Client: My target is a sigma24 family protein, a specialized RNA polymerase sigma factor from Planomonospora, possibly just one domain of it.

Target sequence: MTEEDEAAFDEFLAARSTALLRTAILVCGASQHDAEDLGQHALEKVYRHWDRIRHDNPEAYARRVVVNAAISPRSPGTGRGRS

Starting antibody Fv: VH: EVKLHQSGAELVNPGASVKISCKAPGYTSTSYLMEWVKQRPGHGLEWIGEIYLWRGVTNYNEKFKDKATFTADTSSNTAYMQLSSLTSDDSAVYYCAKLVGLYWGQGTTVTVSS VL: DIELTQSPSSMYASLGERVTITCKASQDIRNALNWFQQKPGKSPKTLIYHANLLEDGVPSRFSGSGSGQDYSLIISSLEFEDMGIYYCLQDLSIPATFGGGTKLELK

Co-folded model of the target and the binder:
Amino acid sequence: MTEEDEAAFDEFLAARSTALLRTAILVCGASQHDAEDLGQHALEKVYRHWDRIRHDNPEAYARRVVVNAAISPRSPGTGRGRS
Amino acid sequence: EVKLHQSGAELVNPGASVKISCKAPGYTSTSYLMEWVKQRPGHGLEWIGEIYLWRGVTNYNEKFKDKATFTADTSSNTAYMQLSSLTSDDSAVYYCAKLVGLYWGQGTTVTVSS
Amino acid sequence: DIELTQSPSSMYASLGERVTITCKASQDIRNALNWFQQKPGKSPKTLIYHANLLEDGVPSRFSGSGSGQDYSLIISSLEFEDMGIYYCLQDLSIPATFGGGTKLELK
């Protein structure tokens, strides 16, 4: 990524991460640790694909990652390393 | 359970600077967001700002942007807040917090001597 | 900035009494409101998040209600251990802002 792409991602991060974390808390219920991990996972996916999604509603992409990961049938609690 | 551990109380002279640390426990593999809050008797609670430890991106309350500077050390999972040009108005208890105030540190008392 | 007006600023109440504390936002905050308690000499403790969701380990006598600009914290039957200061916090927009607090004292 270029320096401009990195700066634009950091602007997105500053502007949208709190709202994304709130979404993760709502879909995870009581587990705030899982919500923090889920929010971070979604932001890392946005960063990895930034060149493609930067101009195509990256916030909606991040929210979809959070929602899809939260409803996954794979074990949510103990399966650390099995992402 | 997540516990935030802050550095100890500070007694400082006017005009000096102080640096407060906040460390998340070793069970936290990723730090997403660390927030800082000021509490003074008679002035309630004030949100100072936040840092995203992953990339070091900061948001400051406009009221504090010339007072507070946030940094982080991701290798030690530690966030820092430096307060500069201290005056008596800066005497307060300062908290770090995660998840928009869902987890709170124990507080760090800063006392600026007359 | 979103301003939160918390009422009352202080009150006395008896054991077993129903207590209601209100928080009014200067604009719609879409349930992005947290309630927390601070006992003397202690750090804050979260009670309610997202306006009405009870934090783990918080007694069921605590509840939150409201929407839009008007929110309430309710203690259905006051216990001795509920003495302290209660704050609301909005986390919808930056800067996050706090209510002025409500000091609750037993009569």
């Amino acid at each position: 990524m270029t320096e401009e792409d990195e700066a634009a991602f950091d602007e997105f991060l500053a502007a949208r991460s709190t709202a994304l974390l709130r979404t993760a808390i709502l879909v995870c219920g009581a587990s705030q640790h899982d919500a923090e991990d889920l929010g971070q996972h979604a932001l890392e996916k946005v960063y990895r694909h930034w060149d493609r999604i930067r101009h195509d509603n990256p916030e909606a992409y991040a929210r979809r990652v959070v929602v899809n990961a939260a409803i996954s049938p794979r074990s949510p609690g103990t399966g650390r390393g099995r992402s | 359970e997540v516990k935030l551990h802050q550095s100890g109380a500070e007694l400082v002279n006017p005009g000096a600077s102080v640096k407060i640390s906040c460390k998340a426990p070793g069970y936290t593999s990723t730090s997403y967001l660390m927030e800082w809050v000021k509490q003074r008797p008679g002035h309630g609670l004030e949100w100072i700002g936040e840092i995203y430890l992953w990339r070091g991106v900061t948001n400051y309350n406009e009221k504090f942007k010339d007072k507070a500077t946030f940094t982080a050390d991701t290798s030690s999972n530690t966030a820092y807040m430096q307060l500069s040009s201290l005056t008596s108005d800066d005497s307060a208890v300062y908290y770090c917090a995660k998840l928009v105030g869902l987890y709170w540190g124990q507080g760090t008392t800063v006392t600026v001597s007359s | 900035d979103i301003e939160l007006t918390q009422s009352p600023s202080s009150m006395y109440a008896s054991l077993g009494e129903r207590v209601t504390i209100t928080c009014k936002a200067s604009q719609d905050i879409r349930n992005a409101l947290n309630w927390f308690q601070q006992k003397p000499g202690k750090s804050p403790k979260t009670l309610i998040y997202h306006a009405n969701l009870l934090e783990d380990g918080v007694p069921s006598r605590f509840s939150g209600s409201g929407s839009g600009q008007d929110y309430s914290l309710i203690i259905s039957s006051l216990e001795f251990e509920d003495m302290g200061i209660y704050y609301c916090l909005q986390d919808l927009s930056i800067p996050a802002t706090f209510g002025g607090g409500t000091k609750l004292e037993l009569k």

How does the starting design sit?

Consultant: Every structure and outcome here is a computed prediction, with nothing measured in an assay. Numbering is sequential along each chain, HC for heavy and LC for light.

The antibody lies across a helical face. HC Tyr32 and Trp54 rest against target residues including Gln40 and Leu43. HC Arg55 forms salt bridges with target Glu6 and Asp10, and HC Lys98 with target Glu36. The LC meets target Arg22, Ile25 and Leu26.

Client: HC Tyr27, in CDR-H1, grazes target His33. Rate Tyr27Pro: helps, hurts, or neutral?

Consultant: Neutral, by prediction. Proline makes no lasting target contact, and the tyrosine probably contributes too little to be missed. The starting design remains the baseline, our best so far.

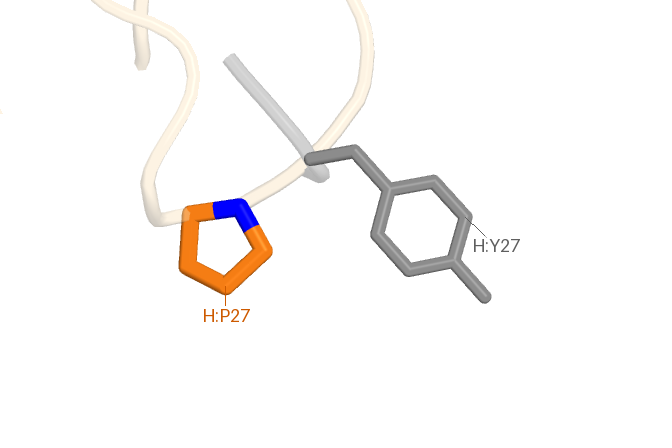
HC Tyr27Pro, with the old binder overlaid on the new pose; close-ups show old side chains gray, new ones orange and target residues blue, though none is near enough here. Only one of the repeated predictions is pictured each time, with dashes for its possible hydrogen bonds; the description keeps to bonds found in a majority of the models.

Client: HC Ser31, in the same loop, brushes target Glu36 and Gln40. How's binding affected by Ser31His?

Consultant: Negatively, in the prediction. The mutant has no reliable pose, so its contacts are unknown. A ring may be too bulky where a small serine fits.

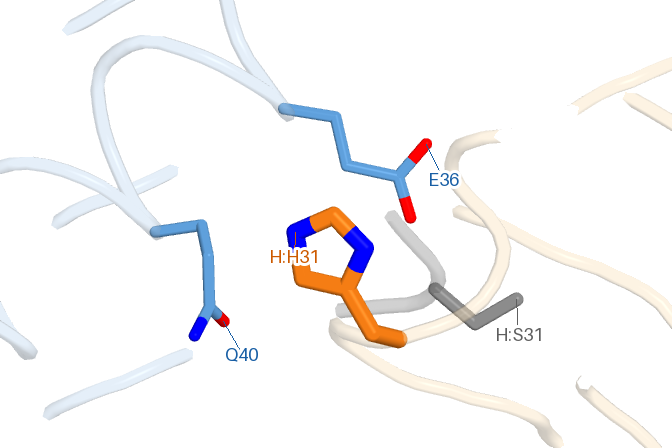
HC Ser31His beside target Glu36 and Gln40.

Client: HC Trp54, in CDR-H2, lies against target Phe9, Gln40, Leu43, Glu44 and Tyr47. Would Trp54Arg be predicted to bind weaker than the baseline, or stronger?

Consultant: Much weaker, by prediction, and no convincing pose emerges. Arginine could in principle pair with Glu44, but a flexible, charged side chain is presumably a poor substitute for a broad ring on this largely hydrophobic patch.

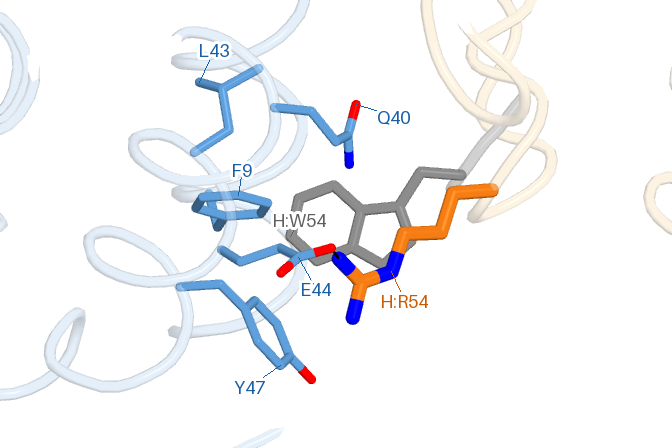
HC Trp54Arg with target Phe9, Gln40, Leu43, Glu44 and Tyr47.

Client: LC Tyr49, a framework residue, rests on target Ile25. Should Tyr49Asp be considered a downgrade?

Consultant: Yes, a predicted downgrade, with an uncertain pose. Aspartate likely takes away the cover over Ile25 and sets a charge beside a nonpolar side chain.

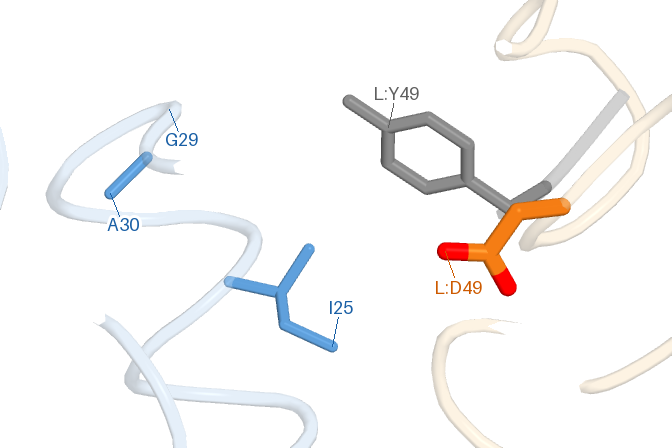
LC Tyr49Asp near target Ile25, Gly29 and Ala30.

Client: HC Leu33, in CDR-H1, lightly touches target Thr18 and Glu36, while LC Asp56, in CDR-L2, has no steady contact. How does HC Leu33Tyr with LC Asp56Glu look for binding?

Consultant: Very poor; predicted binding deteriorates sharply, and the pose is unresolved. Tyrosine might crowd the target near Thr18, whereas the other replacement keeps its charge, but their effects can't be separated.

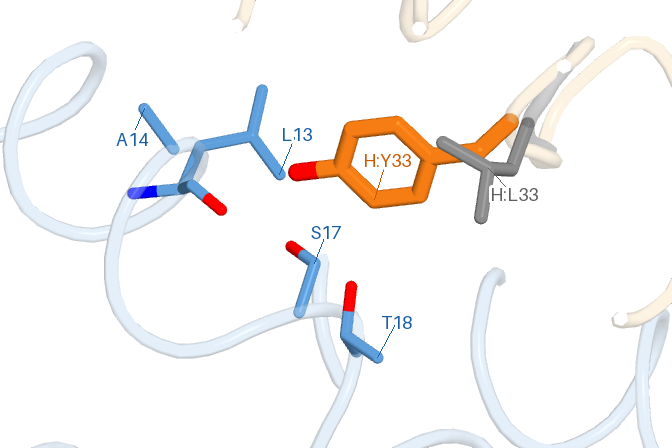
HC Leu33Tyr overlaid on the earlier pose, near target Leu13, Ala14, Ser17 and Thr18.

Client: Besides its salt bridges, HC Arg55 in CDR-H2 lies along target Phe9, Leu13 and Tyr47. LC His50, in CDR-L2, sits on target Leu26. Is predicted binding lower or higher after HC Arg55Leu with LC His50Met?

Consultant: Far lower, as modelled, with no dependable pose. Leucine cannot pair with target Glu6 and Asp10, which is a plausible cost, though the methionine may share the blame.

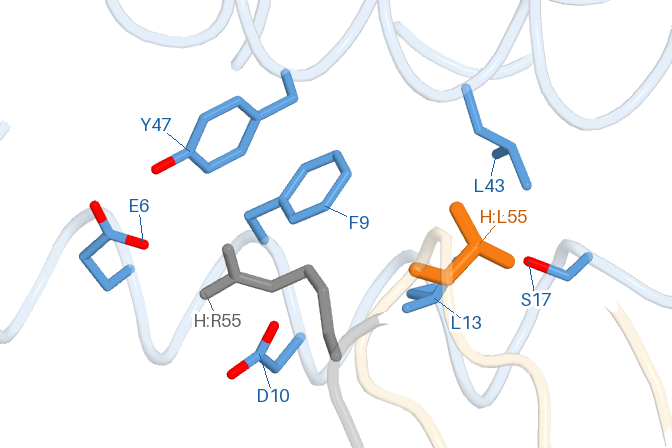
HC Arg55Leu overlaid on the earlier pose, with target Glu6, Phe9, Asp10, Leu13 and Tyr47.

Client: HC Leu99, in CDR-H3, has no consistent contact with the target. Does Leu99Met help, hurt, or make no difference?

Consultant: It helps, the prediction says, and this mutant becomes the baseline. Methionine makes no consistent contact either, although HC Arg55 now also presses against target Asp10. The contacts don't really explain the gain; perhaps the more flexible side chain lets the loop settle.

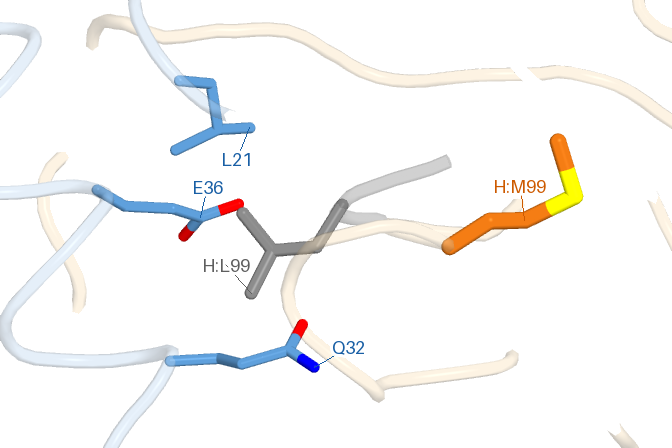
HC Leu99Met with target Leu21, Gln32 and Glu36.

Client: In this baseline HC Ser31 leans on target Gln40, and LC Asp56 grazes the target's own Ser31. How is binding affected by HC Ser31Arg with LC Asp56Arg?

Consultant: Very negatively, by prediction, and the pose is in doubt. Trouble with arginine at HC 31 would fit the histidine result, suggesting limited room, but the charge reversal at LC 56 could also matter.

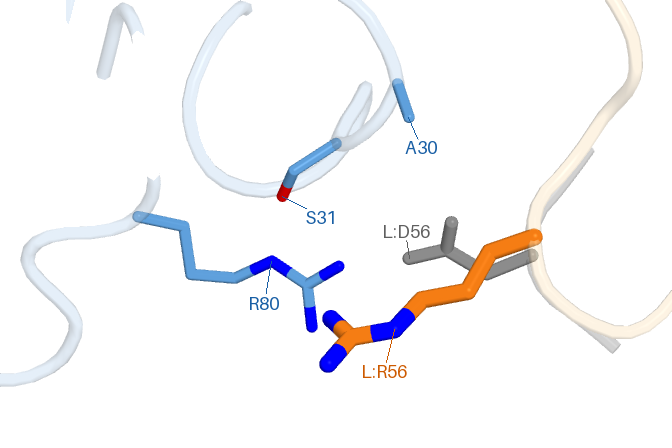
LC Asp56Arg overlaid on the earlier pose, near target Ala30, Ser31 and Arg80.

Client: LC His50 still rests on target Leu26. Would His50Leu alone be expected to bind weaker or stronger?

Consultant: Weaker, as modelled. Yet leucine reaches target Arg22 and Ile25 as well as Leu26, and HC Val100 gains a backbone hydrogen bond to target Gln32. The added contacts leave the decline unexplained. Histidine's flat, polar ring may simply fit better.

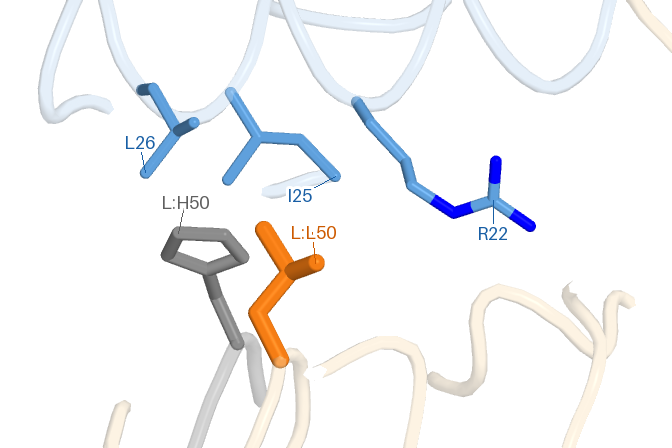
LC His50Leu with target Arg22, Ile25 and Leu26.

Client: Back to HC Trp54, on the patch around target Phe9, Leu43 and Tyr47. Is Trp54Ile a downgrade?

Consultant: Yes, a large predicted downgrade, without a trustworthy pose. Since both isoleucine and arginine fare badly, hydrophobicity or length alone seems insufficient. The patch probably needs tryptophan's wide aromatic surface.

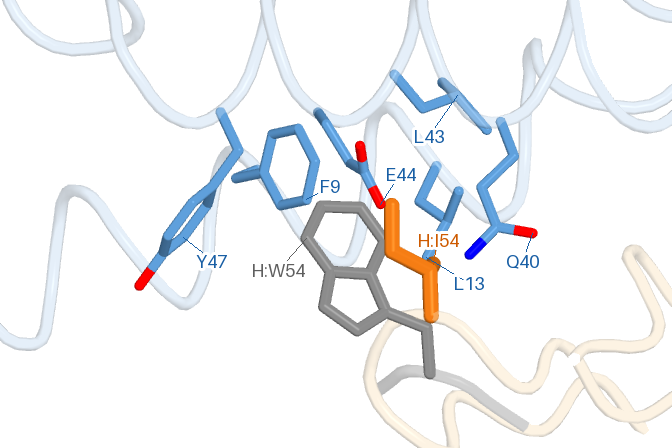
HC Trp54Ile among target Phe9, Leu13, Gln40, Leu43, Glu44 and Tyr47.

Client: In CDR-H2, HC Tyr52 contacts target Leu13 and Ser17 and hydrogen-bonds to Thr18. HC Asn59 hydrogen-bonds to the backbone of target Ala14. How does Tyr52Asp with Asn59Ala look?

Consultant: Very poor; computed binding falls steeply, and no clear placement emerges. Aspartate lacks the ring to cover Leu13, and alanine's side chain cannot hydrogen-bond. Either loss, or both, could be responsible.

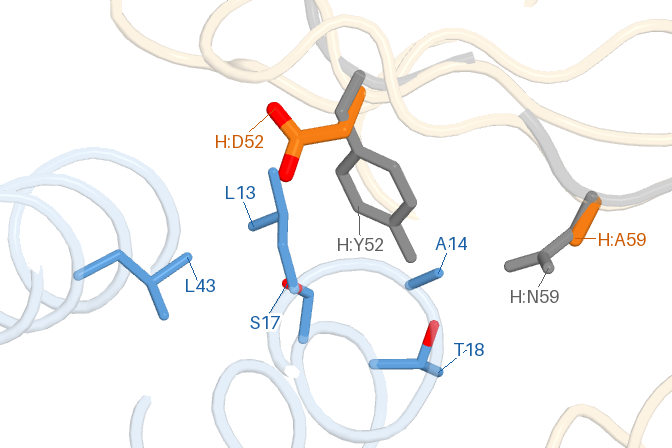
HC Tyr52Asp and Asn59Ala overlaid on the earlier pose, with target Leu13, Ala14, Ser17 and Thr18.

Client: Take LC His50 on target Leu26 again. Is predicted binding lower or higher after His50Arg?

Consultant: Lower, in the prediction. Arginine finds no stable contact, and HC Arg55 loses its packing against target Asp10. As with leucine, the compact ring may be what is missed.

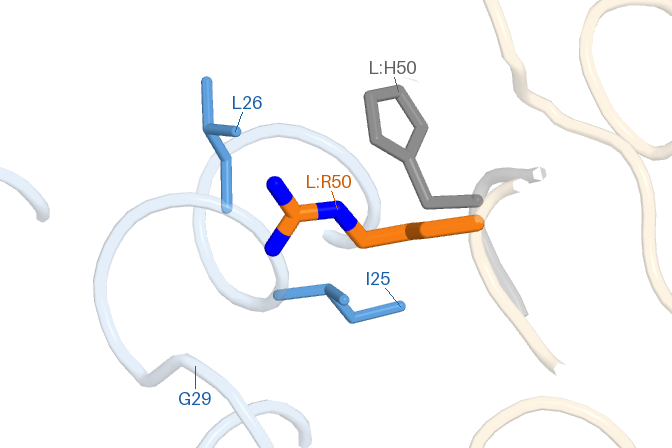
LC His50Arg near target Ile25, Leu26 and Gly29.

Client: HC Tyr32, in CDR-H1, hydrogen-bonds to the backbone of target Ser17 and nestles among Leu21, Gly39, Gln40 and Leu43. How would you rate Tyr32Lys?

Consultant: It hurts predicted binding. Lysine keeps only the contact with target Gln40. HC Arg55 gains a hydrogen bond to target Tyr47 but stops packing against Asp10. Tyrosine apparently fills the space between helices and anchors its hydroxyl in a way lysine cannot.

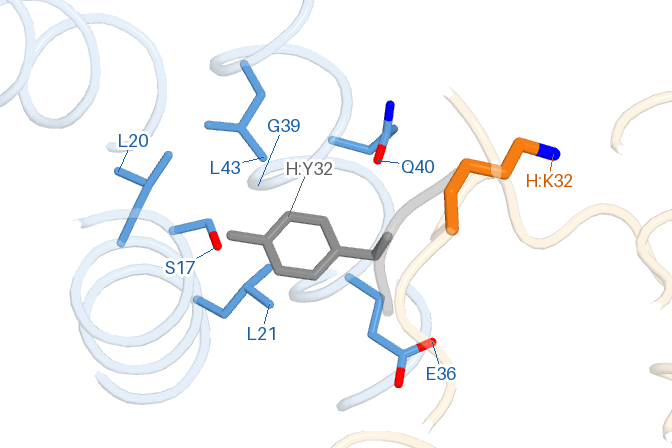
HC Tyr32Lys with target Ser17, Leu21, Glu36, Gly39, Gln40 and Leu43.

Client: LC Asp91, in CDR-L3, makes a salt bridge and a backbone hydrogen bond with target Arg22. How's binding affected by Asp91His?

Consultant: Very positively, in the prediction, making this the new baseline. The salt bridge goes, but the backbone bond stays and histidine lies against Arg22. HC Met99 now meets target Ile25, and HC Tyr103 meets target Gln32. Meanwhile HC Val100 leaves target Leu21 and Ile25, and HC Arg55 no longer packs against Asp10.

A ring against arginine may be worth more here than a charge pair that is costly to strip of water, though the changes in CDR-H3 could contribute too.

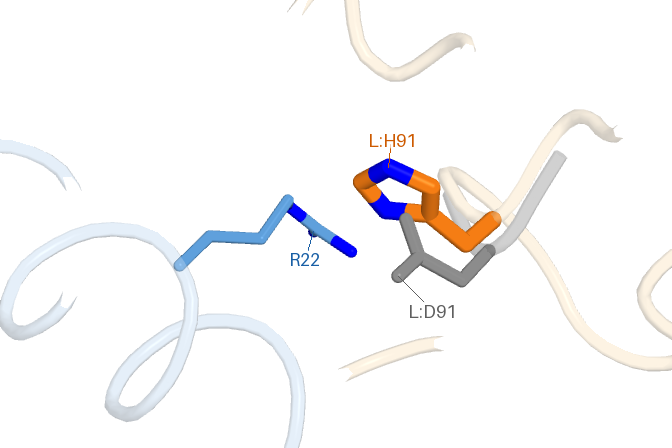
LC Asp91His beside target Arg22.

Client: HC Tyr32 keeps its bond to target Ser17 and its place by Leu21, Glu36 and Leu43. HC Arg55 still pairs with target Glu6 and Asp10. Would Tyr32Asn with Arg55Ser be predicted to bind weaker or stronger?

Consultant: Much weaker, as computed, with no credible pose. Asparagine probably cannot fill the tyrosine's space, and serine cannot form salt bridges. That agrees with earlier mutants at both positions, without showing which loss matters more.

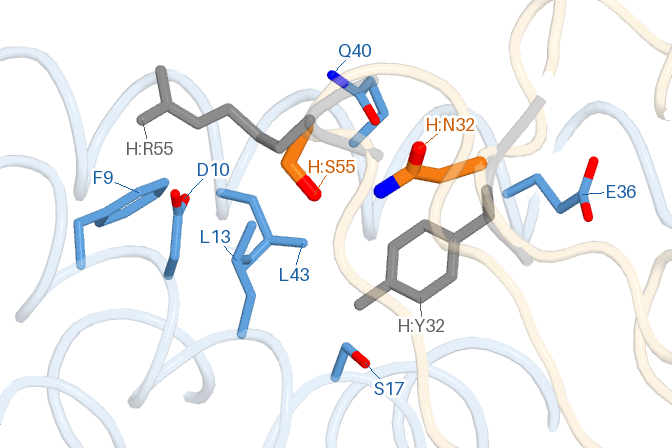
HC Tyr32Asn and Arg55Ser overlaid on the earlier pose, with target Phe9, Asp10, Ser17, Glu36, Gln40 and Leu43.

Client: With LC His91 in place, LC His50 still touches target Leu26. Is His50Arg a downgrade on this baseline?

Consultant: Yes, and the predicted drop is large this time. Arginine only skims target Arg22, and LC His91 loses its backbone bond to that residue. HC Tyr32 and Trp54 both lose touch with target Gln40, although Tyr32 gains a hydrogen bond to the backbone of target Leu21. Beyond the missing ring, repulsion from Arg22 may matter more now that LC Asp91 is gone.

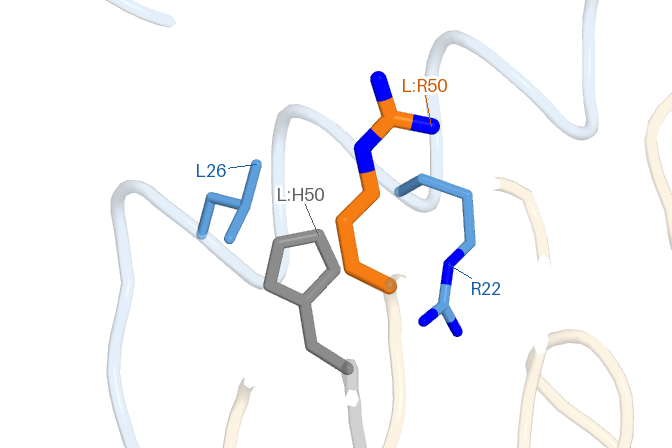
LC His50Arg with target Arg22 and Leu26.

Client: HC Glu50, in CDR-H2, brushes target Thr18, and LC Leu92, in CDR-L3, brushes target Arg22. How does HC Glu50Gln with LC Leu92Tyr look?

Consultant: Promising: predicted binding improves, and both replacements join the baseline. Glutamine hydrogen-bonds to Thr18, while tyrosine still only grazes Arg22. HC Val100 settles against target Leu21 and Arg22, LC Ala32 also meets Arg22, and HC Met99 leaves target Ile25. A neutral amide may suit Thr18 better than an acid, but neither replacement can be credited alone.

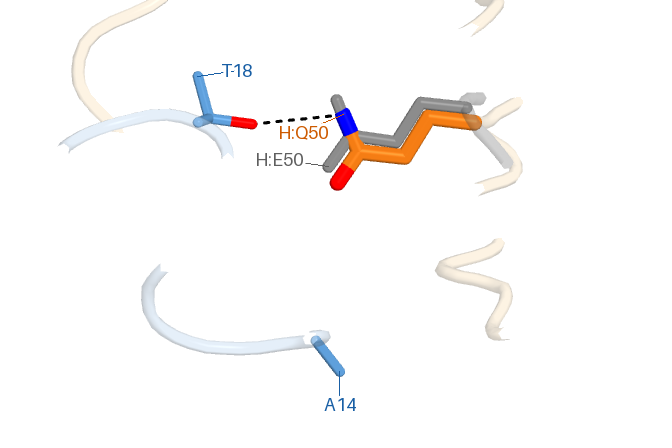
HC Glu50Gln near target Ala14 and Thr18.

Client: Which design comes out best overall?

Consultant: The one carrying HC Glu50Gln and Leu99Met with LC Asp91His and Leu92Tyr. It is predicted to bind far better than the start, with a confidently modelled interface.

Final sequence: VH: EVKLHQSGAELVNPGASVKISCKAPGYTSTSYLMEWVKQRPGHGLEWIGQIYLWRGVTNYNEKFKDKATFTADTSSNTAYMQLSSLTSDDSAVYYCAKMVGLYWGQGTTVTVSS VL: DIELTQSPSSMYASLGERVTITCKASQDIRNALNWFQQKPGKSPKTLIYHANLLEDGVPSRFSGSGSGQDYSLIISSLEFEDMGIYYCLQHYSIPATFGGGTKLELK

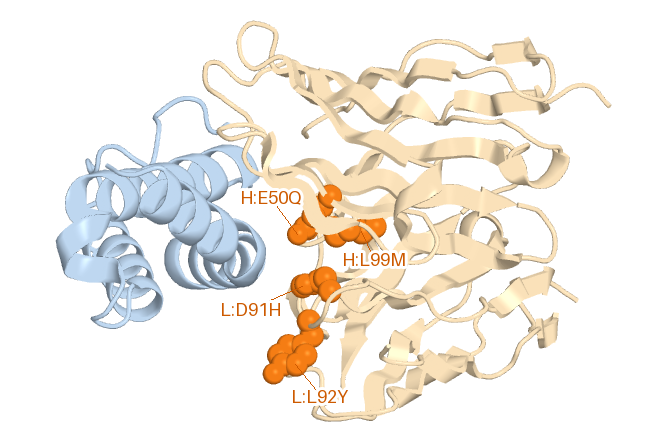
The whole final complex, with the target pale blue, the binder pale orange and side chains that differ from the start as orange spheres.

Client: So what does this target want from a binder?

Consultant: The predictions favor aromatic rings on its hydrophobic patches: HC Trp54 over target Phe9, Leu43 and Tyr47, HC Tyr32 between target Ser17, Leu21 and Leu43, and LC Tyr49 on target Ile25. They favor histidine at LC 50 against target Leu26, and histidine over aspartate at LC 91 against target Arg22. Methionine beats leucine at HC 99, for unclear reasons.

Support for HC Arg55 facing target Glu6 and Asp10, HC Tyr52 on Leu13, HC Asn59 by Ala14 and HC Gln50 by Thr18 comes from paired replacements, so it is less certain. HC Lys98 keeps its salt bridge to target Glu36, but no mutant tests it.

The predictions argue against bulk at HC 31, leucine or arginine at LC 50, and trading the central aromatic rings for smaller or charged side chains. They also caution against assuming that extra contacts or a salt bridge make a better design.